# Mutating a minibinder against a mixed polar and nonpolar site

A site that mixes exposed hydrocarbon with amides and charges poses a chemical problem: covering the nonpolar surface is favorable, but polar groups that lose their water need new partners. The target here, the phosphatase-like domain-containing beta-lactamase hydrolase-like protein from Pseudomonadota, spreads such a site across loops and helices. Every structure and binding outcome below is a computed prediction, not a measurement.

Target sequence: MSIRQLSNEVAVCGQISPDDLEAIAELGFKTIVNNRPDHEVGAQLAHAVIEAKAKSLGLAIHYLPMEVGQPPSEILLEDFKRILDAAEKPVLAYCRSGNRSGQIYMGACALK

Starting minibinder, 88 residues: NNLSESNRKLAADVELETEDTDNAATIWRIGDRYIVKLYTFNKKTLVWFEVTIEADLTLEEAKRVLEEIARALEKAGFEVVSFNEYEQ

Folding the sequences together gives this model.
């Protein structure tokens, strides 16, 4: 798992497993944002499975999927900004590689 | 009209990157035919760019086109970061 810091409060990474979440919590992350649609993954990596483990560790978690090969919608960017504004920091957002999560963050920051 | 593209479903994709760009070569299903597209996001300008590579393909034709594009981009210095196929 390779984590890329985008700001003081937001980092991105590729796909995580339930087993990664203890290390993620130990690194100090408080909120997870899952940007990867469930149709891309097998059952063991479905959002519900990741969510159950995250909650058992006291991590907040959100499902905000973005399809590959399309720009993020304005609604998706607005939703991410709203989540980030209210979230306990720091936030880790993930998708398959982290690139979509990075696109969403950069787009949300440009919304003004 | 644009209604046929609004009903499209993602069938496969290859994600590639350079220092400044995120890219995806994609296969979309529209009815029983397929279209291959290339999308680019420039991380410095925050601009998305889209081009249709080839349309009205069978799935096997679309897979060959996707492989050819991915291979060409790799030779041009793009790094492949993921590959996905989706149930049709």
């Amino acid at each position: 798992m390779s984590i890329r810091q985008l700001s003081n409060e937001v980092a991105v990474c590729g796909q995580i497993s339930p087993d990664d979440l203890e290390a993620i919590a130990e690194l100090g992350f408080k909120t997870i944002v899952n940007n990867r649609p469930d149709h891309e993954v097998g059952a063991q990596l479905a959002h519900a499975v990741i969510e159950a483990k995250a909650k058992s560790l006291g991590l907040a978690i959100h499902y905000l999927p973005m399809e590959v090969g399309q720009p993020p919608s304005e609604i998706l960017l607005e939703d991410f900004k709203r989540i980030l504004d209210a979230a306990e920091k720091p936030v880790l957002a993930y998708c398959r590689s982290g690139n979509r999560s990075g696109q969403i963050y950069m787009g949300a920051c440009a919304l003004k | 009209n644009n209604l046929s593209e609004s009903n499209r479903k993602l069938a496969a994709d290859v994600e590639l990157e350079t220092e400044d760009t995120d890219n995806a070569a994609t296969i979309w299903r529209i009815g029983d035919r397929y279209i291959v597209k290339l999308y680019t996001f420039n991380k410095k300008t925050l601009v998305w760019f889209e081009v249709t590579i080839e349309a009205d393909l069978t799935l096997e034709e679309a897979k060959r086109v996707l492989e050819e594009i991915a291979r060409a981009l790799e030779k041009a210095g793009f790094e492949v970061v993921s590959f996905n196929e989706y149930e049709q």

The binder faces the site with five strands. Each round mutates the running best, initially the starting design, and is compared with it. All mutations are in the binder.

## Round 1: E17L/W48L/S82K/Y86H

Today's entry is E17L/W48L/S82K/Y86H. Predicted call: greatly reduces binding. In the starting design, binder W48 lies against target M66, Q70, P71, P72 and Q103. Binder E17 hydrogen-bonds to target N99, while S82 and Y86 meet target R96 and E40, respectively.

The variant cannot be placed reliably. Losing the broad indole, removing a hydrogen bond and putting lysine beside arginine could each hurt, but their effects are inseparable here.

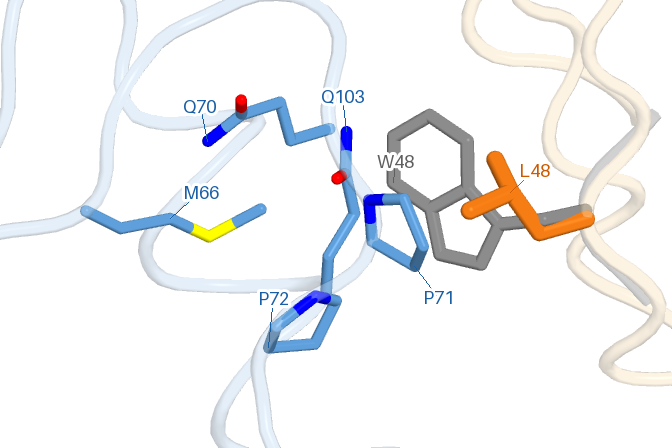
W48L overlaid on the earlier pose near target M66, Q70, P71, P72 and Q103, with the old side chain gray, the new one orange and target residues blue. These views use one predicted model apiece and draw its polar contacts as dashes; the description keeps to bonds found in a majority of the models.

## Round 2: Y39F

Under Y39F, predicted binding to the target is far worse. Binder Y39, on strand 3, rests against target loop residues G69 and Q70. Phenylalanine lacks only the hydroxyl, yet no dependable pose emerges. That hydroxyl has no modelled hydrogen bond to the target, so the contacts leave the loss unexplained.

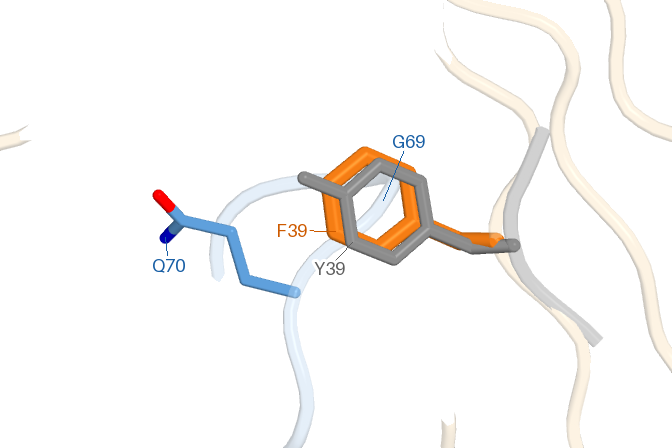
Y39F overlaid on the earlier pose beside target G69 and Q70.

## Round 3: Y39L

The binder is changed by Y39L. What follows for predicted binding is severe impairment. Leucine replaces the flat ring against target G69 and Q70 with a shorter, branched group, and the binder's placement becomes uncertain. Hydrophobicity alone seems insufficient here.

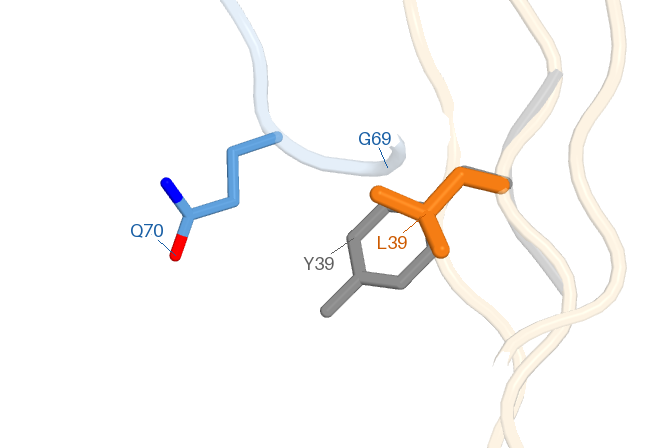
Y39L on the earlier pose, with target G69 and Q70.

## Round 4: R29L/Y39W

Next is R29L/Y39W. Predicted call: reduces binding. Binder R29, on strand 2, has no persistent target contact, and the variant has no reliable pose. Tryptophan may fit poorly where tyrosine meets target G69 and Q70, though an indirect effect of R29L is also possible.

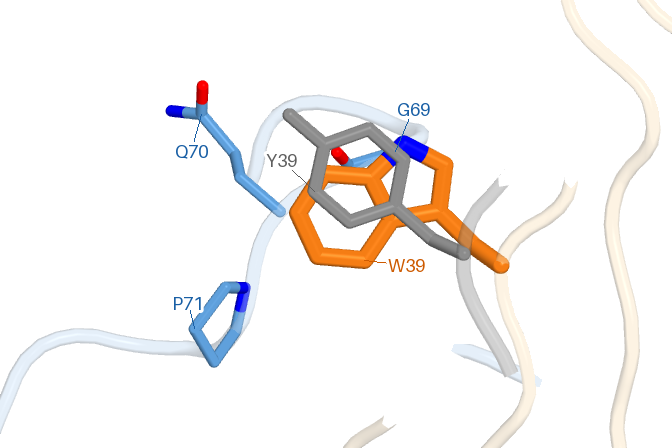
Y39W near target G69, Q70 and P71.

## Round 5: E15S/Y39N/K43I/Y86S

Under E15S/Y39N/K43I/Y86S, modelled binding is much worse. Beforehand, binder E15 grazes target V68, R96 and S97, and the binder's loop residue K43 leans on target M106. Both change, while the tyrosine mutations remove rings from target G69, Q70 and E40. Lost packing surface may explain why no convincing complex forms, but no single mutation can be blamed.

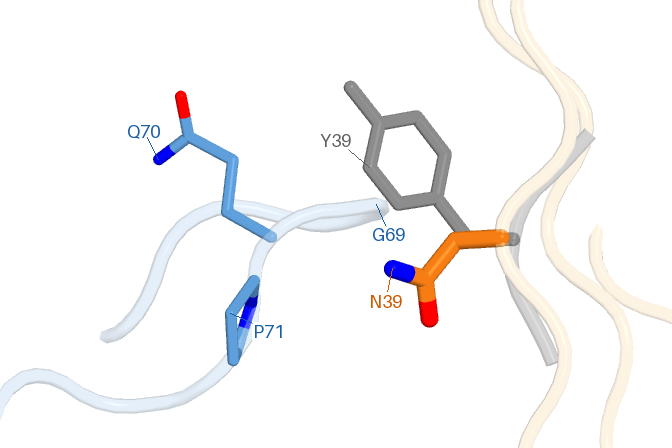
Y39N on the earlier pose, with target G69, Q70 and P71.

## Round 6: Y39Q/F41I/L46P/Y86M

The binder takes Y39Q/F41I/L46P/Y86M, and a large impairment of binding is predicted. Binder F41 originally touches target Q103, and binder L46 touches target M106. The mutations remove aromatic rings at 39, 41 and 86 and put proline, which lacks a backbone hydrogen-bond donor, into strand 4. Either poorer packing or a disturbed sheet could account for the uncertain pose.

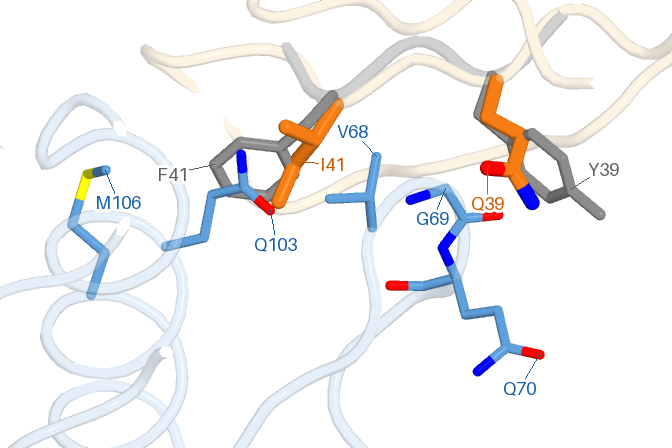
Y39Q and F41I on the earlier pose, near target V68, G69, Q70, Q103 and M106.

## Round 7: E17Y/D22A

This entry is E17Y/D22A. Predicted call: sharply reduces binding. Binder E17 and D22, on strands 1 and 2, both hydrogen-bond to target N99, and D22 also bonds to target Q103. Carboxylates are good acceptors for these amides. Removing both plausibly leaves the amides poorly paired, although the variant gives no trustworthy pose to check.

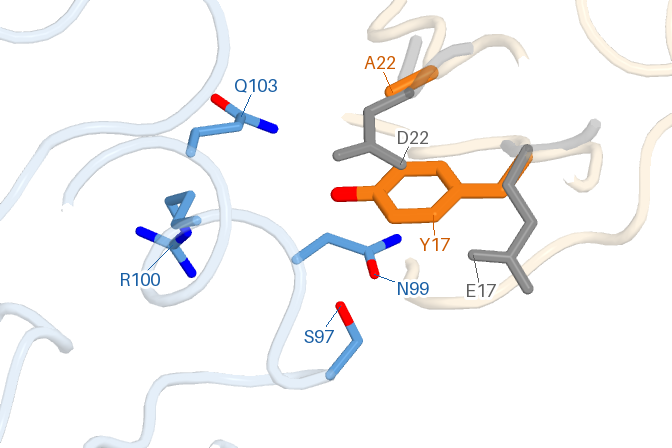
D22A and E17Y on the earlier pose, near target S97, N99, R100 and Q103.

## Round 8: L10K/N84S

Under L10K/N84S, binding is expected to be far worse. Binder L10 only brushes target E67 and V68, as binder N84 does target R36, E40 and R96. Such light contacts do not explain the loss of a dependable pose. The starting design remains the running best.

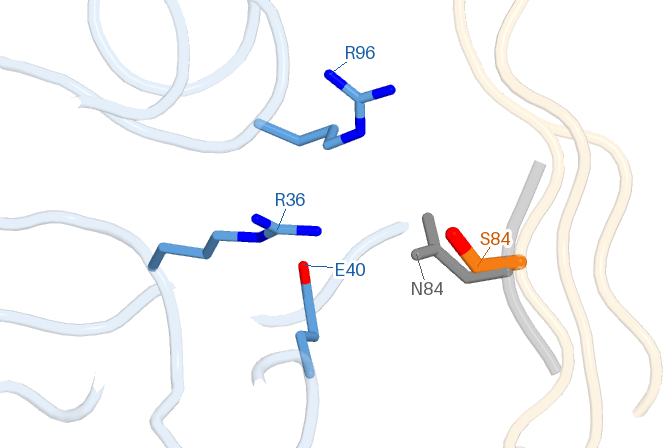
N84S on the earlier pose, with target R36, E40 and R96.

## Round 9: L46V/E50L

The binder is changed by L46V/E50L. What follows for predicted binding is enhancement. On strand 4, V46 keeps the contact with target M106 and adds A110. L50 meets target P71, where glutamate had no lasting contact. Elsewhere, binder L10 settles against target V68, and binder Y39 reaches target Q103.

Leucine should suit proline's nonpolar ring, and the smaller valine may allow closer seating, but neither mutation is tested alone. Both carry forward into the new running best.

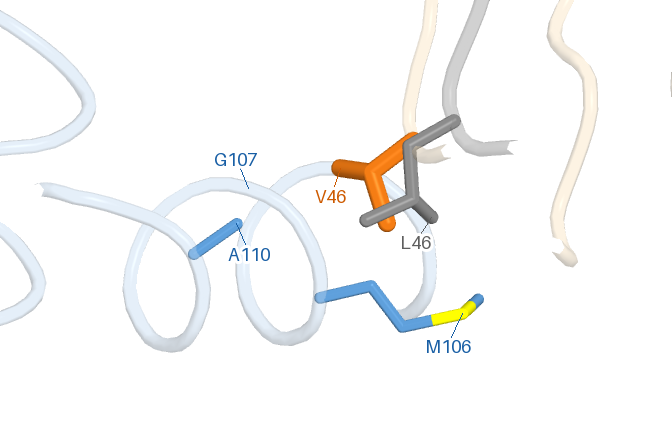
L46V beside target M106, G107 and A110.

## Round 10: D22R

Now comes D22R. Predicted call: greatly reduces binding. Binder D22 sits against target N99 and hydrogen-bonds to Q103. Arginine replaces a short, negative acceptor with a long, positive donor, and the binder cannot be placed with confidence. This spot appears to favor a compact acceptor, consistent with round 7.

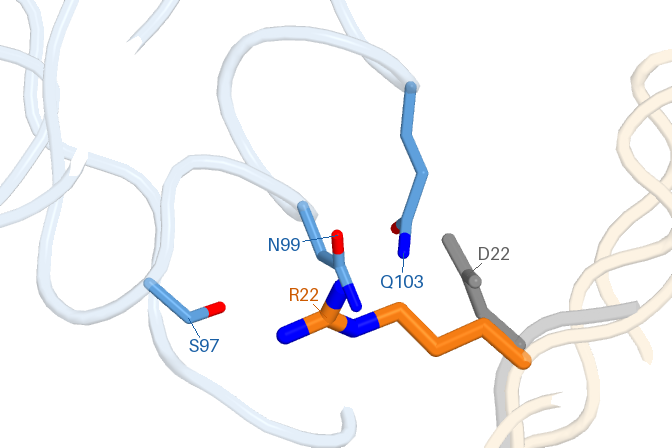
D22R on the earlier pose, near target S97, N99 and Q103.

## Round 11: Y39F

Under Y39F, predicted binding is better. In the running best, binder Y39 contacts target G69, Q70, P71 and Q103 and hydrogen-bonds to Q103. Phenylalanine gives up that bond but keeps all the packing, and it carries forward.

The same mutation is strongly unfavorable in round 2, and the backgrounds differ only by L46V/E50L. Perhaps that pair seats the ring where the hydroxyl's bond no longer repays the cost of shedding water. A mutation's effect need not transfer between backgrounds.

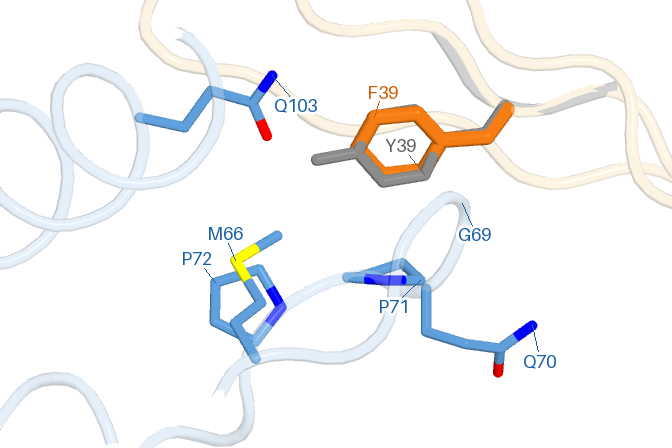
Y39F among target M66, G69, Q70, P71, P72 and Q103.

## Round 12: E15Y/W28L/W48H/N84E

The binder takes E15Y/W28L/W48H/N84E, and computed binding is severely impaired. In the running best, binder E15 forms a salt bridge with target R96, which binder N84 also touches. Binder W28 meets target Q70, and W48 spans target P71, P72, Q103 and G107. Removing the bridging carboxylate and shrinking both tryptophans could each contribute to the lack of a credible pose.

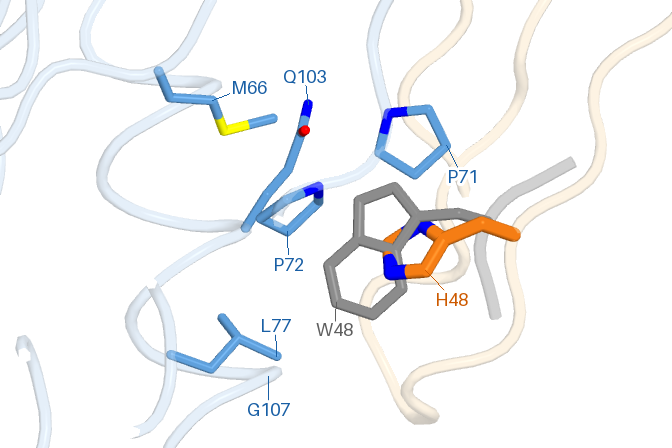
W48H on the earlier pose, among target M66, P71, P72, L77, Q103 and G107.

## Round 13: N84E

This entry is N84E alone. Predicted call: does essentially nothing to binding. On strand 5, glutamate rests against target R96 as asparagine does, without forming a salt bridge, while binder W48 loses touch with target G107. N84E is not kept, and by itself it seems an unlikely cause of the loss in round 12.

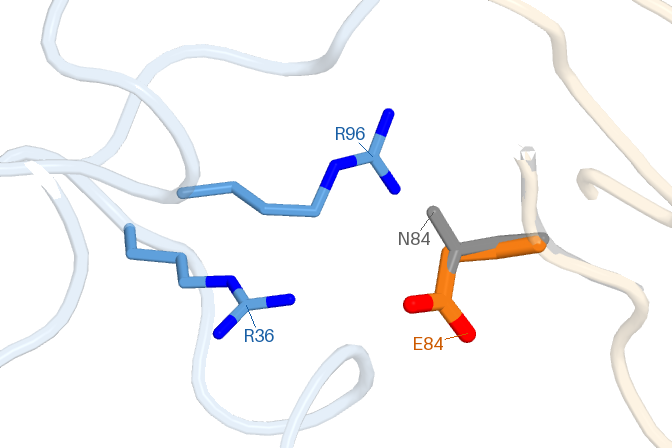
N84E near target R36 and R96.

## Round 14: E15Q

Under E15Q, modelled binding is far worse. Binder E15, on strand 1, lies against target V68 and pairs with R96. Glutamine keeps nearly the same shape but removes the charge, and the pose becomes unreliable. This points to the salt bridge as the important feature.

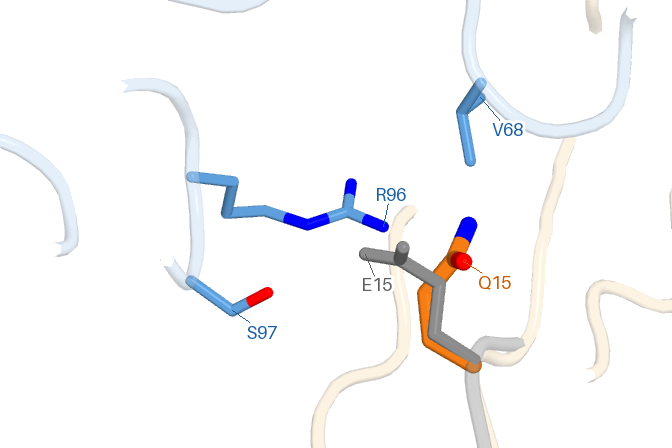
E15Q on the earlier pose, with target V68, R96 and S97.

## Round 15: F49K/E54G/N84E/E87P

The binder is changed by F49K/E54G/N84E/E87P. What follows is a predicted enhancement of binding. Binder positions 49 and 54 on strand 4, and 87 in a loop, make no sustained target contact before or after. E84 preserves the contact with target R96, and binder T26 newly meets target V68.

Since N84E alone is neutral, an indirect adjustment of the sheet is possible, but the contacts do not identify a cause. All four mutations carry forward.

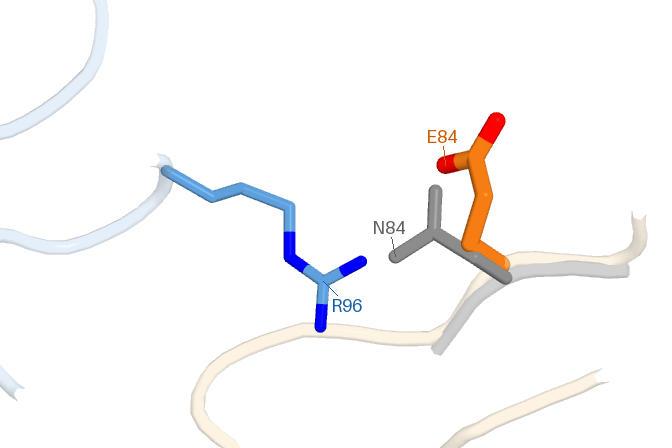
N84E beside target R96.

## Round 16: F39T/F41S

Next is F39T/F41S. Predicted call: strongly reduces binding. Together, these strand 3 rings cover target G69, Q70, P71, Q103 and M106. Small hydroxyl-bearing side chains probably leave that surface unfilled, and no well-defined pose results. The running best keeps both rings.

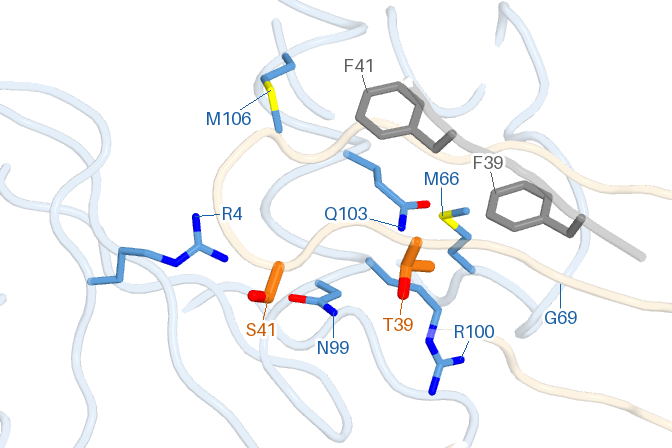
F39T and F41S on the earlier pose, with target residues including M66, G69, Q103 and M106.

## Round 17: Y86F

Under Y86F, predicted binding is about the same. The strand 5 ring stays against target E40 but loses its hydrogen bond to target R96, and binder V46 loses contact with target M106. The hydroxyl appears dispensable, but removing it brings no clear gain, so Y86 stays.

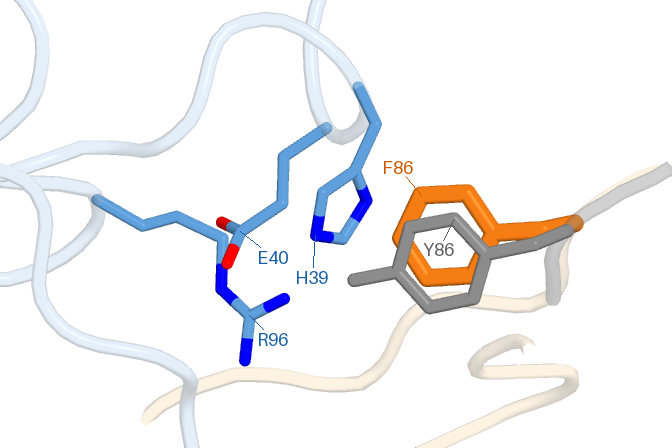
Y86F near target H39, E40 and R96.

## The resulting design

The overall best is the round 15 design, carrying Y39F/L46V/F49K/E50L/E54G/N84E/E87P. Its interface is confidently modelled, and it is predicted to bind far better than the start.

Final sequence: NNLSESNRKLAADVELETEDTDNAATIWRIGDRYIVKLFTFNKKTVVWKLVTIGADLTLEEAKRVLEEIARALEKAGFEVVSFEEYPQ

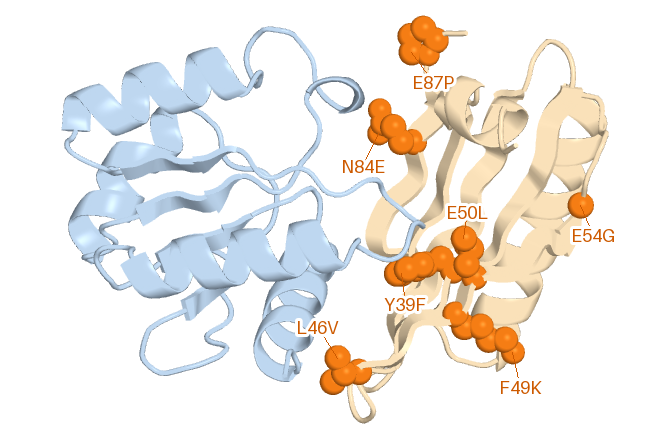
The whole final complex, with the target pale blue, the binder pale orange and side chains that differ from the start as orange spheres.

## What this target wants from a binder

The predictions favor an aromatic center, with binder F39, F41 and W48 covering the target's G69–P72 loop and the helix around Q103, and binder W28 beside target Q70. At its edge, they favor aliphatic V46 and L50 as a pair, facing target M106, A110 and P71. Phenylalanine outranks tyrosine at 39 only with that pair present.

On the polar side, they favor a negative charge at binder 15 for target R96 and a short acceptor at 22 for target Q103. Binder E17 bonds to target N99, D13 pairs with target R96, and R8 bonds to target Q70, though none is tested alone. Binder position 84 accepts asparagine or glutamate, and 86 accepts tyrosine or phenylalanine.

The predictions argue against neutralizing binder E15, placing arginine at 22 or replacing the central rings with smaller side chains, although the evidence on the rings comes mostly from combined mutations.